The starting design is an 87-residue minibinder whose two helices lie across a β-sheet and the neighbouring helices of its target, a YjbQ family protein from the TACK group.

Target sequence: MKMLRLKMVKTYVESTGYIAIDITNIVESLANKYKLDNGLAYVFTPEKKCSVTMIEYEPELLADLEEFMKRLKCVELGTCDALIGKSVVIPIHSGKPFLGTFKRIVFIDTSNIAGEKSVVIVFEGVFKDN

Starting binder: NSSSSDDEEAAVIEFFLRDNRRSYRALAFLEAIVEEMIAELEELLASGGGDDDDEEELAELRELLGLVRSNMAHAERNIAELERARQ

In silico complex, binder last:
Amino acid sequence: MKMLRLKMVKTYVESTGYIAIDITNIVESLANKYKLDNGLAYVFTPEKKCSVTMIEYEPELLADLEEFMKRLKCVELGTCDALIGKSVVIPIHSGKPFLGTFKRIVFIDTSNIAGEKSVVIVFEGVFKDN
Amino acid sequence: NSSSSDDEEAAVIEFFLRDNRRSYRALAFLEAIVEEMIAELEELLASGGGDDDDEEELAELRELLGLVRSNMAHAERNIAELERARQ
Repeated sequence: MKMLRLKMVKTYVESTGYIAIDITNIVESLANKYKLDNGLAYVFTPEKKCSVTMIEYEPELLADLEEFMKRLKCVELGTCDALIGKSVVIPIHSGKPFLGTFKRIVFIDTSNIAGEKSVVIVFEGVFKDN
Repeated sequence: NSSSSDDEEAAVIEFFLRDNRRSYRALAFLEAIVEEMIAELEELLASGGGDDDDEEELAELRELLGLVRSNMAHAERNIAELERARQ
């Protein structure tokens, strides 16, 4: 069997059609399941009017996901997928996302269509084999 | 009279510029890795050395390359729009 340098994982999140979901723990859980030790996690969404971003700013500005949604201008200017990126890249160190206390991976849906939404995660780096 | 401060609007624009630029750079790096892996597998299979697992991996990498390129194009358009809004 060939050792893969990449592992693509397809997963889903449940969405109301207008929501921000912290998916950081999902990314960590999958990194552990597929045994990525050190490397990168690329987190995408192929869904229209859905986005993935990382909240890196001060806690007072981004501490509440509902408040974050209120600060977005994309509702007034059009769809959020015209402004917000559809992917983030997260360092994985010793099997865990290497993020600061105030950095979270957030899935954003402004489609107004409820249901399961696709999230694709690519793990790249050094994996633990049995 | 501004209902939301111009400072808040500028901060939102800078946040998304940084977000999209980071995404573009990371995806360009991933694109190069995926392209190299595809080339290696294509050469292996052309030589008669690969198996069904290698063919399945090649198909997955080609799908991934499409997603990467689509997201890079999206990030590039967003950067251009945000730069115009900042001026």

Every structure and outcome here is computed, and none has been tested experimentally.

On binder helix 1, F16 rests against target L72 and I84, while D19, N20 and S23 form hydrogen bonds. Further along, binder A26 and L30 cover target Y42, V89 and V122. Helix 2 sets L64 against target M8, F44 and V122, and pairs E63 with target K10. All swaps are in the binder, and target residues are always labelled as such.

The first mutant combines A26I, M37D, D54N and E63G, and predicted affinity decreases sharply. No reliable pose emerges. Isoleucine may crowd target Y42 and V89, aspartate puts a charge where methionine met target L6, and glycine cannot pair with target K10.

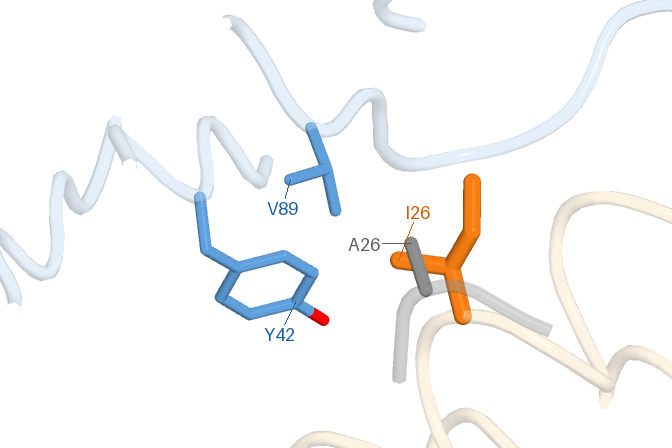
A26I beside target Y42 and V89, with the old side chain gray, the new one orange and target residues blue. The close-ups each come from a single predicted structure, whose polar contacts are dashed; the discussion ignores those that don't recur across predictions.

Together, V12I, F29Y and A85L are predicted to stabilize the complex, and they carry forward as the running best. I12 reaches target F68, where valine had no lasting contact, plausibly burying more nonpolar surface. Y29 only grazes target Y42 and E124, and L85 finds no steady partner.

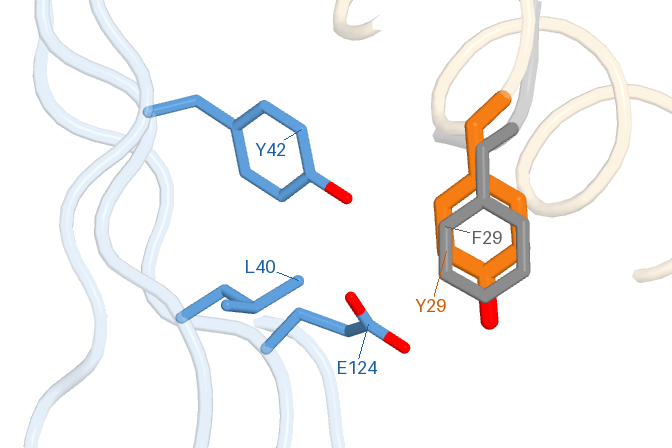
F29Y near target L40, Y42 and E124.

With N20M, L30G, E63D and L82D, the design is far less likely to bind, by the model, and its placement is uncertain. Likely costs include losing the leucines that covered target Y42, V122 and L83, and N20's hydrogen bond to the target L83 backbone.

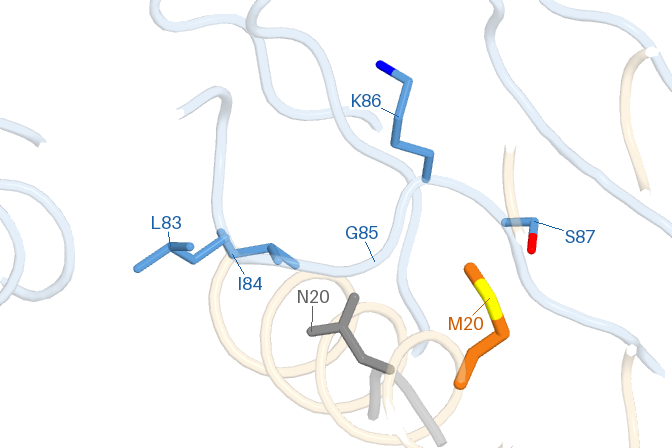
N20M laid onto the earlier pose, beside target L83 through S87.

The swaps L27T, L30M, M37L and N71W are predicted to diminish binding greatly, leaving no dependable pose. Positions 30 and 37 stay hydrophobic, so shape may be the problem. Tryptophan could also be too large where N71 met target F44.

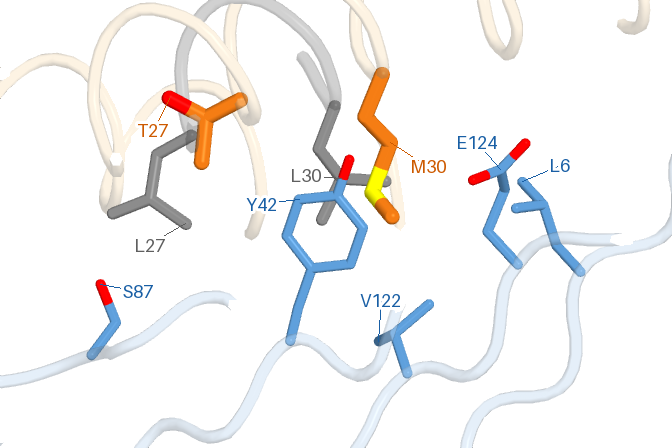
L30M and L27T near target Y42, S87 and V122.

F16L, D19R, Y29R and E81R leave predicted affinity about level and are not kept. R19 gives up aspartate's hydrogen bonds to target T53 and G85, while L16 shifts from target I84 to F68. New salt bridges, from R29 to target E124 and from E9 to target R71, may compensate.

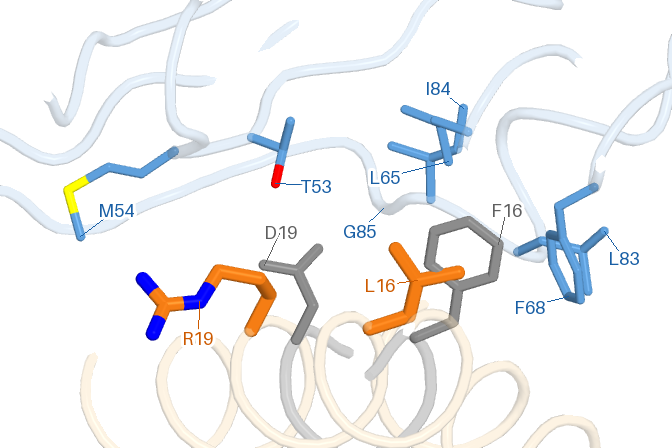
F16L and D19R among target T53, F68, I84 and G85.

A mutant with F16I, L27S and L64V is about as likely to bind, by the model, so the running best stands. I16 touches more of the hydrophobic patch around target I84, and S27 hydrogen-bonds to target Y42. The shorter V64 holds target M8 and V122 but loses target L6, perhaps offsetting those gains.

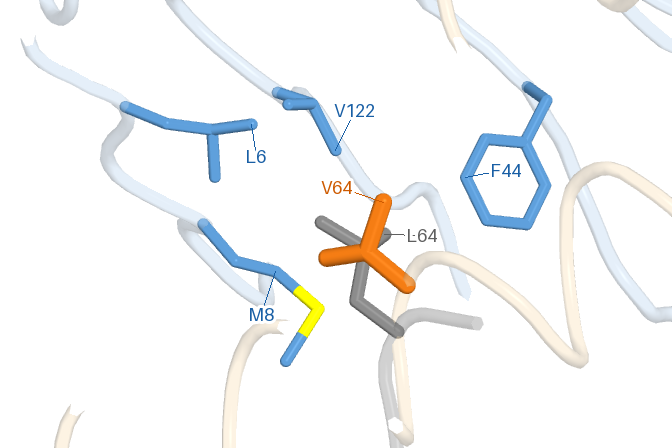
L64V facing target L6, M8, F44 and V122.

D19N, S23A and N71S are predicted to destabilize the complex. N19 keeps the hydrogen bond to target T53 but loses the one to target G85, and A23 cannot bond to target S87. Binder N78 also loses its bonds to the target backbone, so a thinner polar network may be responsible.

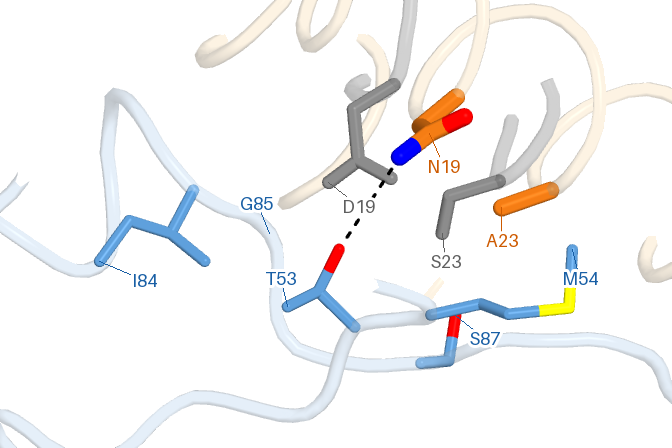
D19N and S23A near target T53, G85 and S87.

Predicted affinity decreases steeply with E9P, N20E, L30K and E60L. The binder has no convincing placement. Lysine brings a charge to the spot where leucine covered target Y42 and V122, and proline may disturb helix 1.

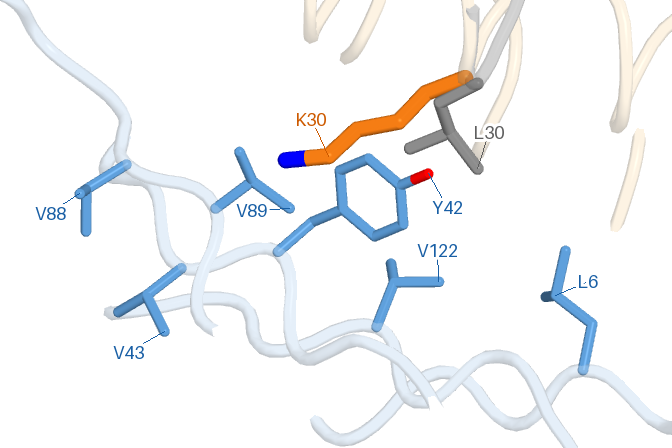
L30K overlaid on the earlier pose, with target L6, Y42 and V122.

E8W, L64D, N71E and L85W are predicted to destabilize the complex severely, and no pose can be trusted. L64 sat among target L6, M8 and V122, where aspartate would probably shed water without finding a compensating partner. Glutamate may likewise suit target F44 poorly.

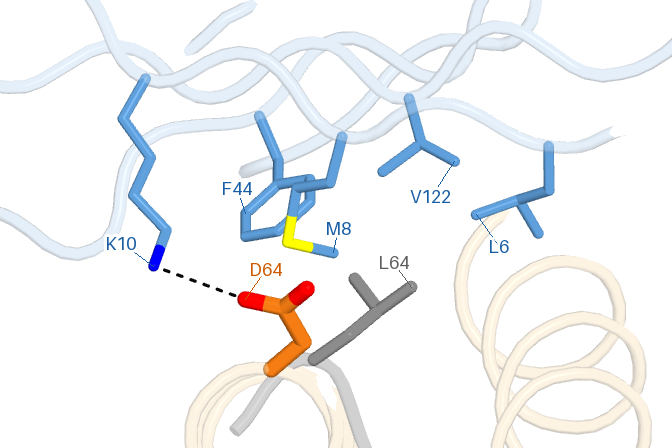
L64D near target L6, M8, F44 and V122.

After E8Y, A26S and V34M, the model finds binding much less likely. Y8 loses a faint contact with target R71, S26 still meets target V89, and M34 skims target L6 as valine did. A hydroxyl may be unwelcome at position 26, but the contacts do not explain so large a drop.

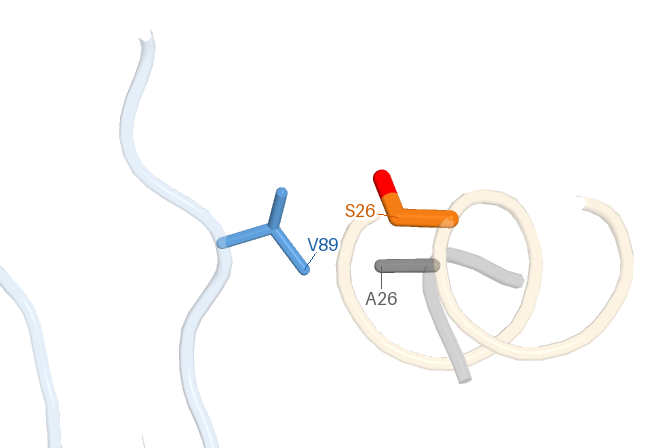
A26S beside target V89.

Combining D19E, A26L, L30P and E63S is predicted to diminish binding drastically. The model settles on no clear pose. Proline probably distorts helix 1 where L30 met target Y42 and V122, leucine may crowd target V89, and serine forfeits the salt bridge to target K10.

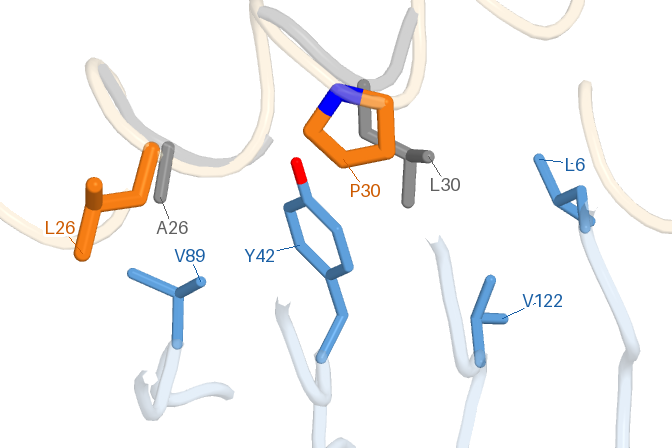
L30P and A26L laid onto the earlier pose, near target Y42, V89 and V122.

For L30Q, I33L, L82Q and L85F, predicted affinity decreases greatly and the pose is unresolved. Both glutamines replace leucines that lay on the target, at its Y42 and V122 and at its L83. Polar amides are probably poor substitutes on those surfaces.

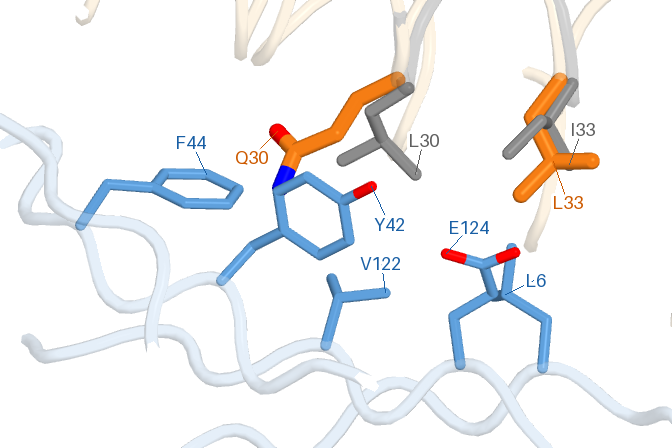
L30Q and I33L overlaid on the earlier pose, near target Y42, V122 and E124.

The mutant carrying D19Q, S23T, V34F and R77K is far less likely to bind, by the model, which cannot place it reliably. Larger side chains may upset the hydrogen bonds from D19 to target T53 and G85 and from S23 to target S87. Phenylalanine may also lack room near target L6.

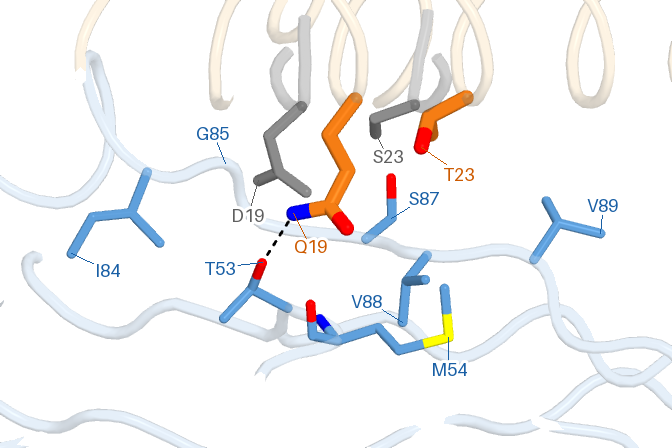
D19Q and S23T near target T53, G85 and S87.

S23A, E57D, H74N and N78V are predicted to boost binding strongly, and all four join the running best. V78 trades asparagine's hydrogen bonds to the backbone of target A82 and L83 for packing across target A82, L83 and G85. N74 bonds to the backbone of target K86, where histidine used that of target A82. Elsewhere, binder E9 engages target F68 and R71.

A23 again loses the bond to target S87, and D57 has no steady contact. A closer fit at positions 74 and 78 is therefore a plausible explanation, although no swap is tested alone.

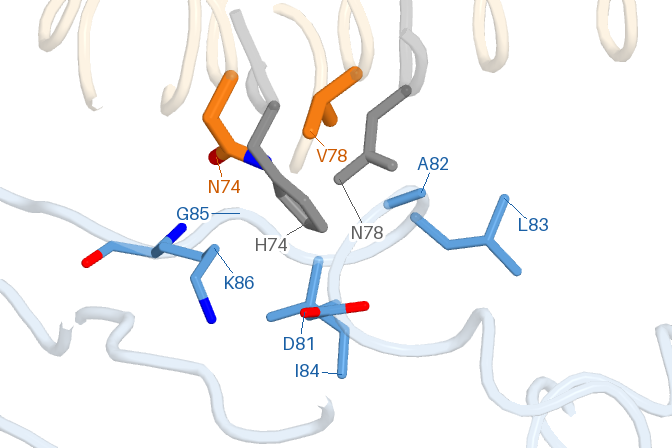
N78V and H74N along target A82, L83, G85 and K86.

With F15V, R22K, L27Y and L30F, predicted affinity decreases sharply, and no credible pose remains. L30 fitted among target L6, Y42 and V122, so aromatic rings at 27 and 30 may overfill the area. Valine may also fall short of target I55, which F15 reached.

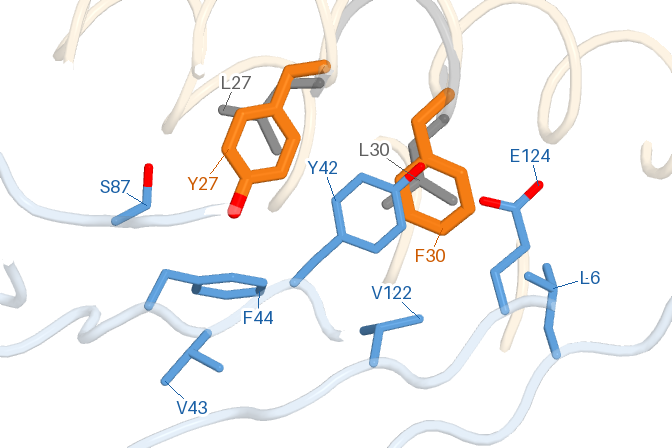
L30F and L27Y near target L6, Y42, S87 and V122.

E8R, I13F and A26K are predicted to diminish binding. R8 turns a like-charge encounter with target D64 into a salt bridge, and F13 stays on target F68. However, K26 loses alanine's contact with target Y42, and binder R22 leaves target V89. A long, charged residue at 26 may cost more than the new pairing returns.

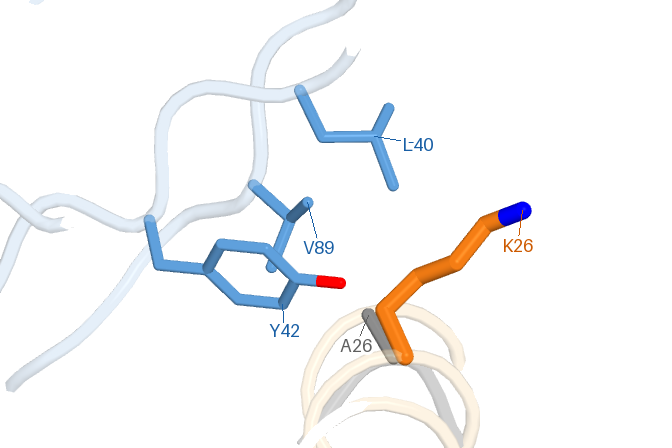
A26K beside target L40, Y42 and V89.

The swaps Y29H, E63D and L67W are predicted to destabilize the complex greatly. The shorter D63 loses the salt bridge to target K10. W67 reaches beyond target F44 to target P46 and V120, yet binder contacts with target F68, L72 and V89 are lost elsewhere, suggesting that its bulk shifts the helices.

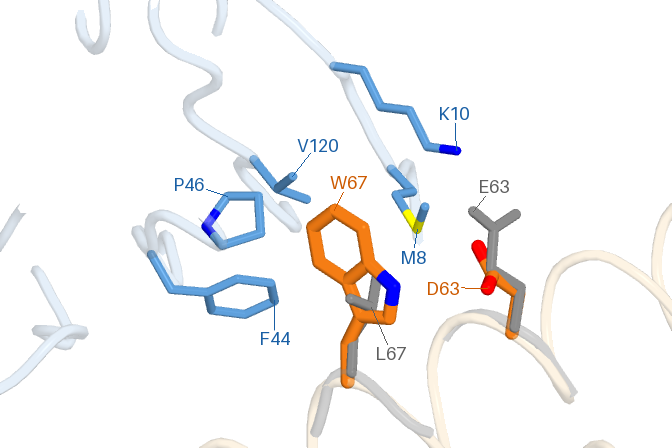
L67W and E63D near target K10, F44, P46 and V120.

I13Q, I33M, V78N and L85Y make binding far less likely, by the model. Restoring N78 keeps contact with target A82 but gives up target L83 and G85, consistent with valine fitting better there. Q13 also leaves target F68 and Y85 leaves target L72, so the cause may be shared.

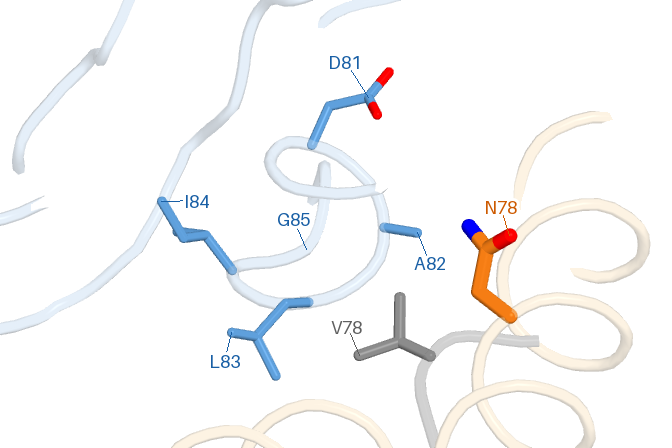
V78N beside target A82, L83 and G85.

The best design overall carries V12I, S23A, F29Y, E57D, H74N, N78V and A85L. Its predicted affinity increases greatly over the start, and its interface is modelled with confidence.

Final binder: NSSSSDDEEAAIIEFFLRDNRRAYRALAYLEAIVEEMIAELEELLASGGGDDDDEEDLAELRELLGLVRSNMANAERVIAELERLRQ

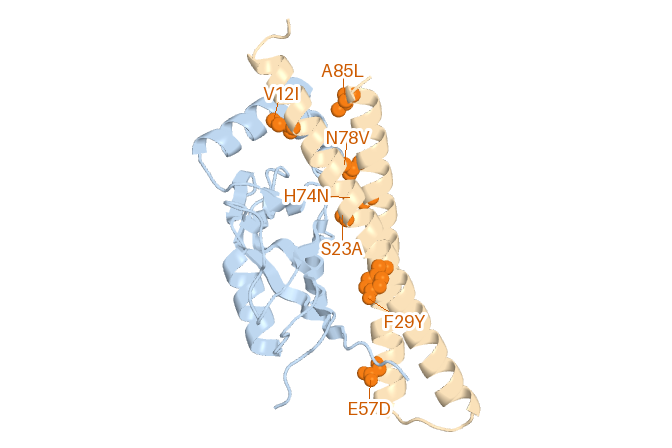
The final complex, with the target pale blue, the binder pale orange and side chains that differ from the start as orange spheres.

The predictions favor closely sized nonpolar side chains over the target's sheet, though swaps always come in groups and each preference is an inference. Binder A26 and L30 cover target L6, Y42, V89 and V122, and every mutant that alters either fares worse. Beside them, the model favors leucine or valine at binder 64, against target M8 and V122, and leucine at 67, against target F44. Over the target's helices, it favors isoleucines at binder 12 and 13 for target F68, a hydrophobic residue at 16, and V78 and L82 for target L83.

The favored polar links join binder E63 to target K10, N74 to the target K86 backbone, and D19 to target T53, although arginine at 19 is tolerated in one combination. The hydrogen bond from binder S23 appears dispensable. The predictions argue against charges or polar groups in the hydrophobic seats, shortening E63, proline in helix 1, and large aromatic rings at binder 30, 67 or 71.